Redesigning a nanobody against a ubiquinol-cytochrome c chaperone domain

Our target is a ubiquinol-cytochrome c chaperone domain-containing protein from Rhodospirillales.

Target sequence: MFRKFFRRDRESDAVHDLYACLVEQARKTEFYENHSVPDSLDGRFDMITLHMFLVLHRLKAEKERTEAFSQKLFDLMFYDMDLSLREMGVGDVGVGKRVKAMLQGFYGRLAAYEGALEQGDTALEDALKRNLYGTIEADEAAVQYMRNYLIQQIEYLKDQDISDIVSGKIKFRS

Starting nanobody, numbered sequentially along the chain: DVQLQASGGGSVQAGGSLRLSCVASQNIFGPLNVGWYRQVPGSQRERVALIRAGKTDYAGSVEGRFTISRDNAKNSIYLQMNNLKPEDSAVYYCRAGGILDYWGQGTQVTVSS

The predicted pose of the binder on its target:
Amino acid sequence: MFRKFFRRDRESDAVHDLYACLVEQARKTEFYENHSVPDSLDGRFDMITLHMFLVLHRLKAEKERTEAFSQKLFDLMFYDMDLSLREMGVGDVGVGKRVKAMLQGFYGRLAAYEGALEQGDTALEDALKRNLYGTIEADEAAVQYMRNYLIQQIEYLKDQDISDIVSGKIKFRS
Amino acid sequence: DVQLQASGGGSVQAGGSLRLSCVASQNIFGPLNVGWYRQVPGSQRERVALIRAGKTDYAGSVEGRFTISRDNAKNSIYLQMNNLKPEDSAVYYCRAGGILDYWGQGTQVTVSS
């Protein structure tokens, strides 16, 4: 299974650099300590999914130039997810089923965020409640913080040169 | 289980050299963020060197003296440390990072003046 996913995986330096930056941003402690993101494997994955959405949304604006890069970025995230499940003790028998469920959740979240972005702030807050805070009742301040964060990052990434992003020089607003 | 095993530490006089090694039980140094960190008692762990598919990044205090490298065939990363100074004394840890952090157990480097 692992080798099959990495058959296409001559991972470029740029994909690795971008993914590293994305994960470091998603794992900043302030999200968990101050903004109620659950500090669990699922919560960390939901934050990585949110940041994957931010990046993929930006890359989609230049789809003709970025499709292969986007695929490699997804493949790296998938590798990390599979590795993490195995490290958490999910056995070979269960890992395939769990990976399938997480991928379905990942794509569902991407679609939900994309659709909510088109509908406005209330829809975006609802998408966050379901897809980031689905296991808790986060207060409105936490949900509004993350809505504003998402909007600010979308605008911040929009202003970055696509050539810099696909070279691995992505930046997130602090 | 992912296991990272760091080795190669020891005692050396100032100006000397050491080579640290970190061996992973699985192929994780190619696809994940990898690097070396160090920690002195009572301080936070500090980044020393990163390698990301052929690009390297060093802390200013070690640039020009330390070299990180990777051998994917051996699931290993290395840290060549030259011109060692007493302030380089620390426990050195290797790391691979993704959704989870994978840390080696550390290897002690002691530099006497």
């Amino acid at each position: 299974m692992f080798r099959k996913f990495f058959r296409r995986d001559r991972e470029s330096d740029a994909v690795h650099d971008l993914y590293a930056c994305l994960v470091e941003q998603a794992r900043k402690t302030e999200f968990y300590e101050n903004h109620s993101v659950p500090d669990s494997l699922d919560g960390r994955f939901d934050m990585i999914t949110l940041h994957m959405f931010l990046v993929l949304h930006r890359l989609k604006a230049e789809k003709e130039r970025t499709e292969a890069f986007s695929q490699k970025l997804f493949d790296l995230m998938f590798y990390d997810m599979d590795l993490s499940l195995r490290e958490m003790g999910v056995g070979d028998v269960g890992v395939g089923k769990r990976v399938k469920a997480m991928l379905q959740g990942f794509y569902g979240r991407l679609a939900a965020y994309e659709g909510a972005l088109e509908q406005g702030d209330t829809a975006l807050e609802d998408a966050l409640k379901r897809n980031l805070y689905g296991t808790i009742e986060a207060d409105e301040a936490a949900v509004q913080y993350m809505r504003n964060y998402l909007i600010q990052q979308i605008e911040y990434l929009k202003d970055q040169d696509i050539s810099d992003i696909v070279s691995g020089k992505i930046k997130f607003r602090s | 289980d992912v296991q990272l095993q760091a080795s190669g530490g020891g005692s050396v006089q100032a100006g000397g050299s050491l080579r640290l090694s970190c061996v992973a039980s699985q192929n994780i140094f190619g696809p994940l963020n990898v690097g070396w960190y160090r920690q002195v008692p009572g301080s936070q762990r500090e980044r020393v060197a990163l390698i990301r598919a052929g690009k390297t990044d060093y802390a200013g205090s070690v640039e020009g003296r330390f070299t990180i490298s990777r051998d994917n065939a051996k699931n290993s990363i290395y840290l060549q440390m030259n011109n060692l100074k007493p302030e380089d004394s620390a426990v050195y840890y290797c790391r691979a990072g993704g959704i989870l952090d994978y840390w080696g157990q550390g290897t002690q480097v002691t530099v006497s003046s």

Every structure and binding effect we discuss is computed, and none is measured.

We begin with three substitutions in the binder, R52M in CDR2 and I99H and L100K in CDR3. This design comes out far behind the start in the prediction. Originally, Arg52 forms a salt bridge with target Glu24, Ile99 sits among the target's Leu41, Ile48 and Met81, and Leu100 rests against target Ser84 and Glu87. The variant cannot be placed reliably, so we can only suspect the lost charge pair or the polar replacements in CDR3. The start remains our incumbent, the best design so far.

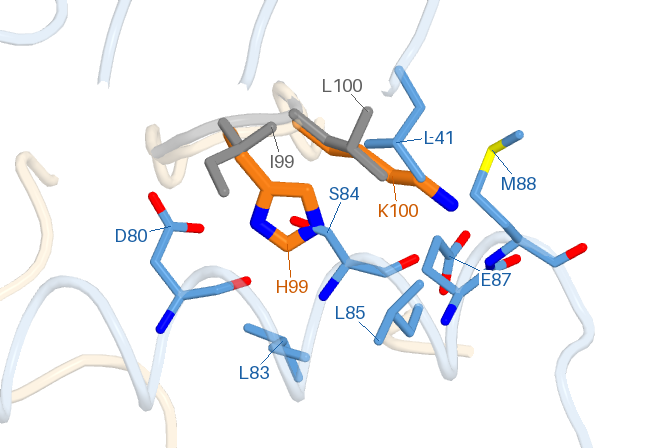
I99H and L100K laid onto the earlier pose near target Leu41, Ser84 and Glu87, with old side chains gray, new ones orange and target residues blue. Dashes in these pictures mark polar contacts in a single prediction; a bond that most other predictions lack is treated as absent in the text.

Next comes I99L alone, and predicted affinity rises. Leucine stays against the target's Leu41, Ile48 and Ser84 and now reaches Arg44 and Phe45, while a backbone hydrogen bond moves from target Arg27 to Arg44. Leucine is the same size as isoleucine but branches farther from the backbone, so shape probably explains the better fit in this largely hydrophobic pocket. We carry Leu99 forward.

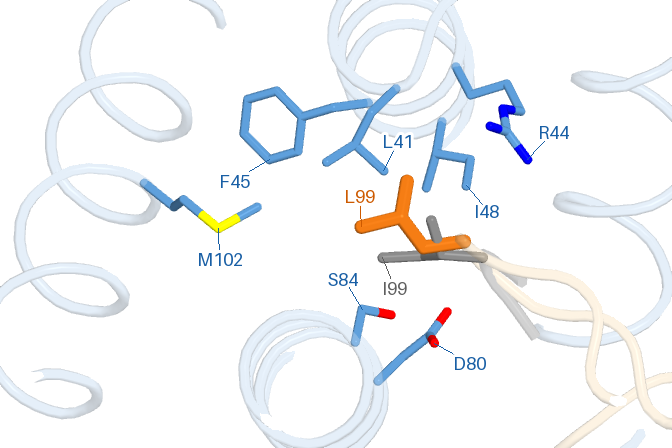
I99L among target Leu41, Arg44, Phe45 and Ile48.

Now we combine G30N and P31L in CDR1 with R52K. The modelled interaction gets much weaker. Leu31 adds contact with target Tyr79, and Lys52 preserves the bridge to target Glu24, but CDR1 loses the backbone hydrogen bonds from position 30 to target His16 and from binder Asn27 to target Tyr79. Glycine and proline both shape loops, so replacing them may have unsettled this one.

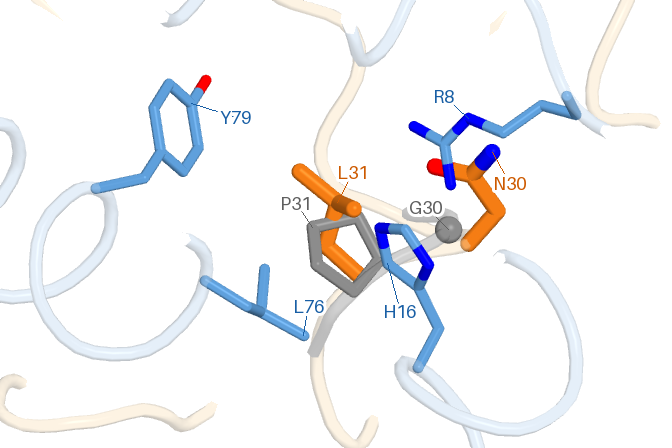
P31L and G30N beside target His16, Leu76 and Tyr79.

Staying in CDR1, we make F29P, G30F and L32R, and the design scores above the incumbent. Leu32 only grazed the target, whereas Arg32 forms salt bridges with its Asp80 and Glu87 and a hydrogen bond with Ser84. Pro29 finds target Leu83, and framework Arg47 pairs with target Glu24, although some backbone hydrogen bonds disappear. A positive charge on an acidic patch is a plausible explanation, but this design cannot apportion the credit. We keep all three substitutions.

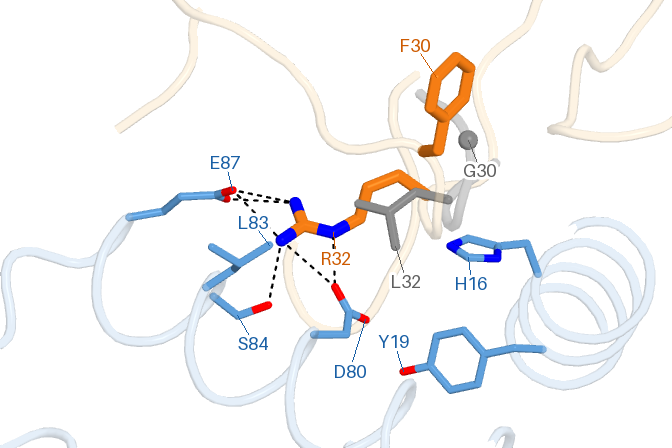
L32R and G30F with target His16, Asp80, Ser84 and Glu87.

With P31L, R32L and L99M, predicted affinity falls sharply. The binder shifts, and position 31 lets go of the target's Tyr19, Leu76 and Asp80. Leu32, unable to form salt bridges, lies against target Asp17 and Ala20 instead. Met99 still occupies the pocket but misses target Phe45. Any of these losses could contribute.

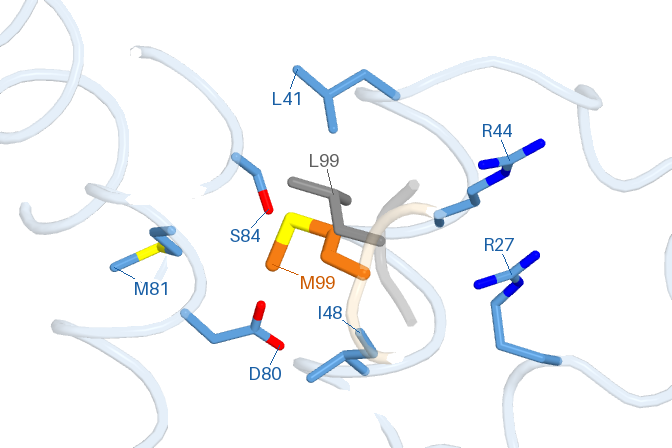
L99M among target Leu41, Ile48, Met81 and Ser84.

What about R95V, in CDR3? It is predicted to weaken binding greatly. Arg95 lies close to target Arg27, so we might expect relief from repulsion, yet the valine variant finds no dependable binding position. The contacts do not explain this; perhaps the arginine supports the shape of its own loop.

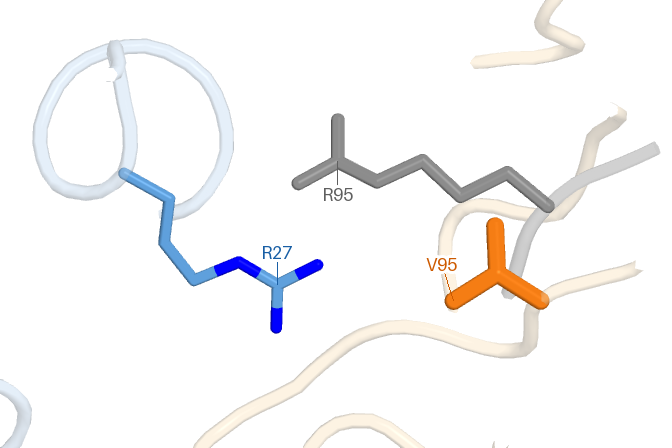
R95V next to target Arg27.

We turn to L100R, which scores far below the incumbent. Leu100 lies against the target's Ser84, Glu87 and Met88. Arginine could in principle pair with that glutamate, but no trustworthy complex emerges. One reading is that this spot prefers an uncharged, hydrophobic side chain.

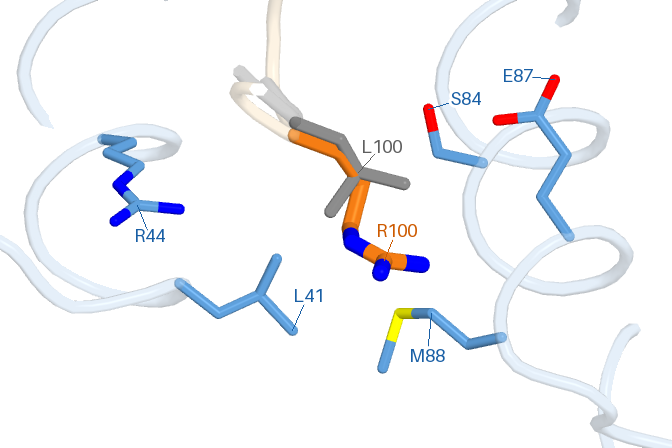
L100R with target Arg44, Ser84, Glu87 and Met88.

Our next design joins L50T and R52K in CDR2 with L99F. It comes out well behind in the prediction. Phe99 reaches the same pocket residues as leucine but lacks the backbone hydrogen bond to target Arg44. At target Glu24, Lys52 holds its salt bridge, while the packing from position 50 and the bridge from binder Arg47 vanish. The cost may lie at either site.

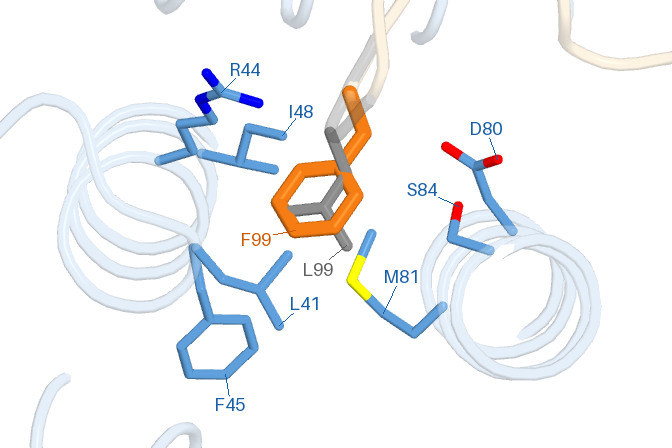
L99F among target Leu41, Arg44, Phe45 and Met81.

When we introduce G54A, R95K and L99R, the modelled interaction becomes far weaker. In the incumbent, the backbone of Gly54 hydrogen-bonds to target Asp17, and Leu99 fills the hydrophobic pocket. The variant's placement is too uncertain to read contacts from. Burying a charge at 99 is a likely penalty, though the other substitutions may matter too.

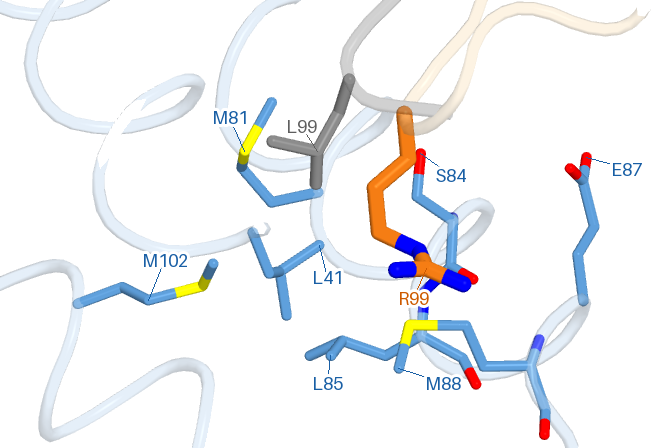
L99R laid onto the earlier pose near target Leu41, Met81 and Met88.

Back in CDR1, we try N33F, and predicted affinity falls. The ring spreads across the target's Ala20, Val23 and Glu24, but cannot reproduce asparagine's hydrogen bond to the Ala20 backbone. Binder Gly98 also loses its backbone bond to target Arg27. Apparently the added packing does not repay those polar contacts.

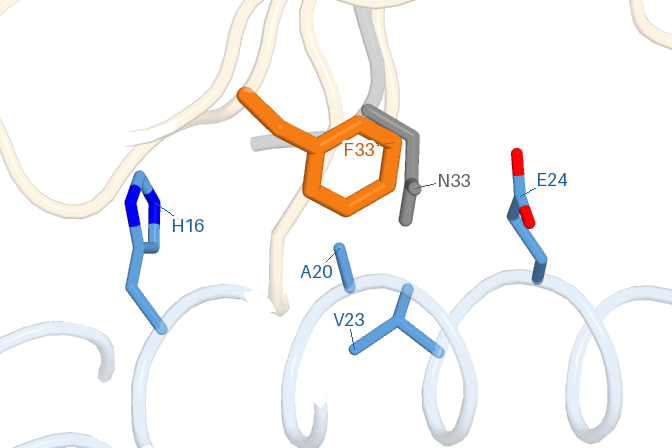
N33F beside target Ala20, Val23 and Glu24.

Now take A53P, L99F and L100E, which together are predicted to weaken binding substantially. Glu100 gains a salt bridge with target Arg44, but Phe99 misses target Leu41 and Ser84. Pro53 gives up alanine's contacts, including a backbone hydrogen bond to target Asp17, perhaps because proline has no amide hydrogen. Binder Arg52 also switches from target Glu24 to Asp17. The new charge pairs seem insufficient to offset the disruption.

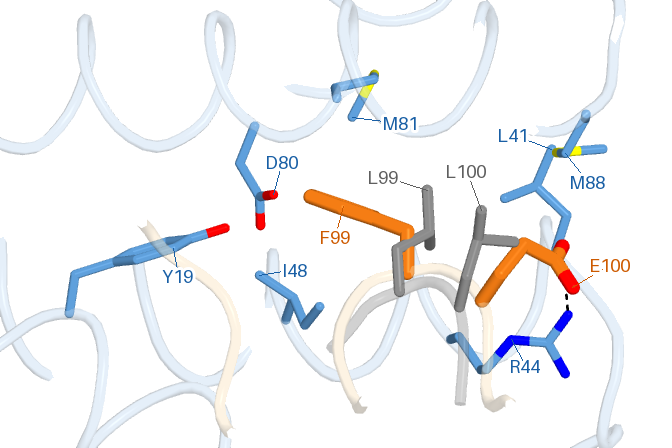
L99F and L100E with target Arg44, Ile48, Met81 and Met88.

The design carrying N33D, L50W and G54H scores far below the incumbent. Asp33 loses the hydrogen bond to target Ala20, and Trp50, despite its size, fails to keep leucine's contact with target Glu24. Position 54 trades its backbone bond to target Asp17 for a hydrogen bond to Asp13. Together, these changes probably loosen the hold on this helix.

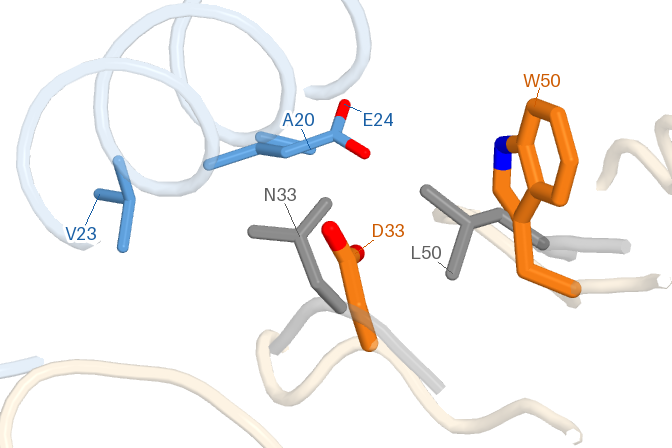
N33D and L50W near target Ala20, Val23 and Glu24.

Next we make P31F, and the modelled interaction gets stronger. Proline touched the target's Tyr19, Leu76 and Asp80; phenylalanine keeps these and extends to His16 and Tyr79. A broad ring seems well suited to a patch lined with aromatic side chains, especially as leucine here did not hold its contacts consistently. Phe31 joins the incumbent.

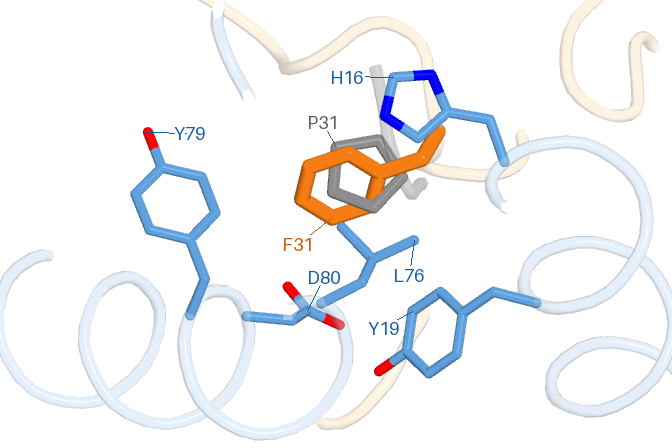
P31F among target His16, Tyr19, Leu76, Tyr79 and Asp80.

On that background we place I28M, R52K and L100M. Predicted affinity falls steeply. Ile28 had no lasting contact with the target, Arg52 lay along the target's Ala20, Cys21 and Glu24, and Leu100 touched its Ser84 and Met88. With no credible arrangement for the variant, the contacts leave the cause open.

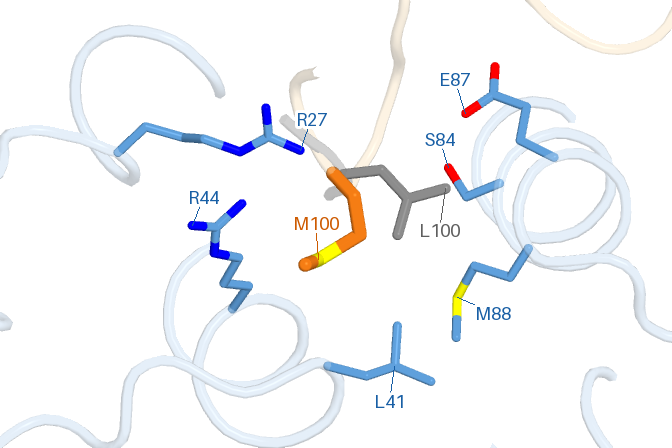
L100M near target Ser84, Glu87 and Met88.

Consider F31L, R52K and L99M, a combination that comes out far behind in the prediction. The binder moves, and Leu31 keeps none of the ring's packing. Lys52 touches target Glu24 without a salt bridge, and Met99 loses target Arg44 and Phe45. This fits a preference for Phe31 and Leu99, without telling us which matters more.

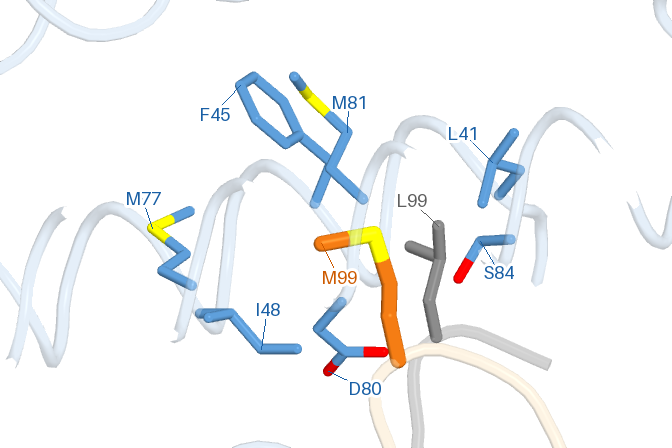
L99M with target Leu41, Phe45, Ile48 and Met81.

Now we combine R52K, G97A and L100M. This design is predicted to strengthen binding, and it becomes the incumbent. Lys52 keeps the bridge to target Glu24 while releasing Ala20 and Cys21. Ala97 just brushes target Val23, where glycine made no steady contact, and Met100 retains only target Met88. Elsewhere, binder Gly54 and Lys55 engage target Asp17, which may help, but the contacts offer no clear cause. Notice that R52K and L100M also appeared with I28M and scored far below the same incumbent, so the accompanying substitution matters.

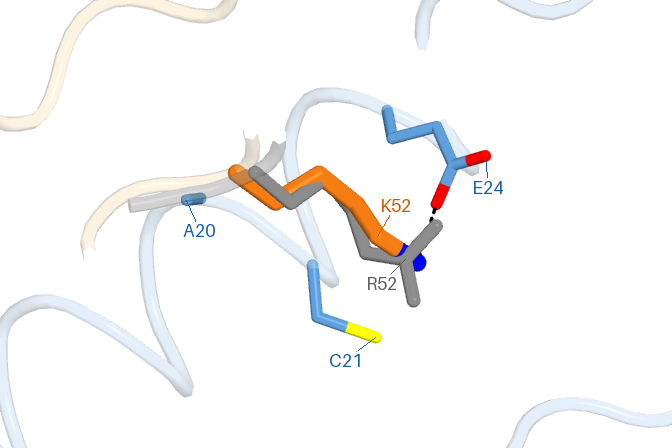
R52K beside target Ala20, Cys21 and Glu24.

With R32T, the modelled interaction gets much weaker. Short, neutral threonine loses the salt bridges to target Asp80 and Glu87 and finds nothing in their place. Because this substitution comes alone, it is good evidence that the reach and charge of Arg32 matter, and we keep the arginine.

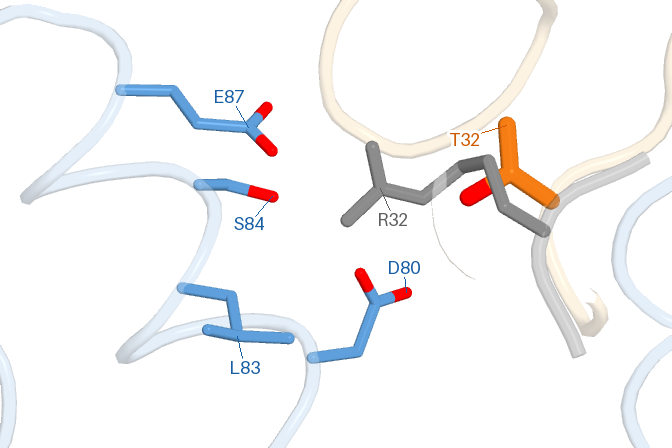
R32T with target Asp80, Leu83, Ser84 and Glu87.

The best design overall therefore carries F29P, G30F, P31F, L32R, R52K, G97A, I99L and L100M. It comes out far ahead of the start in the prediction, with a confidently modelled interface.

Final sequence: DVQLQASGGGSVQAGGSLRLSCVASQNIPFFRNVGWYRQVPGSQRERVALIKAGKTDYAGSVEGRFTISRDNAKNSIYLQMNNLKPEDSAVYYCRAAGLMDYWGQGTQVTVSS

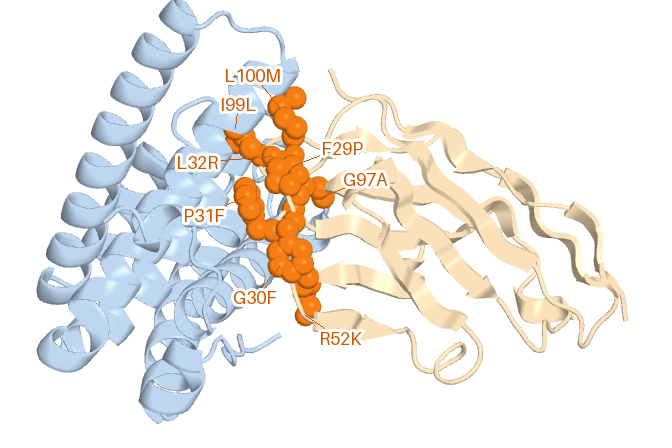
The whole final complex, with the target pale blue, the binder pale orange and side chains that differ from the start as orange spheres.

So what does this target want from a binder? The predictions favor leucine at 99 for the pocket around target Leu41, Phe45 and Met81, an aromatic ring at 31 against target His16, Tyr19 and Tyr79, and arginine at 32 to reach target Asp80 and Glu87. Each has support from a single substitution, as does keeping the binder's hydrogen-bonding Asn33 and its Arg95. More tentatively, they favor a positive residue at 52 facing target Glu24, small residues at 53 and 54 near target Asp17, and a hydrophobic side chain at 100.

They disfavor designs with charge at 99 or 100, or with phenylalanine or methionine at 99, although most of those changes came with others. They also argue against trading the polar contacts of binder positions 32 and 33 for extra packing, and against removing Arg95 merely because it sits near a like charge.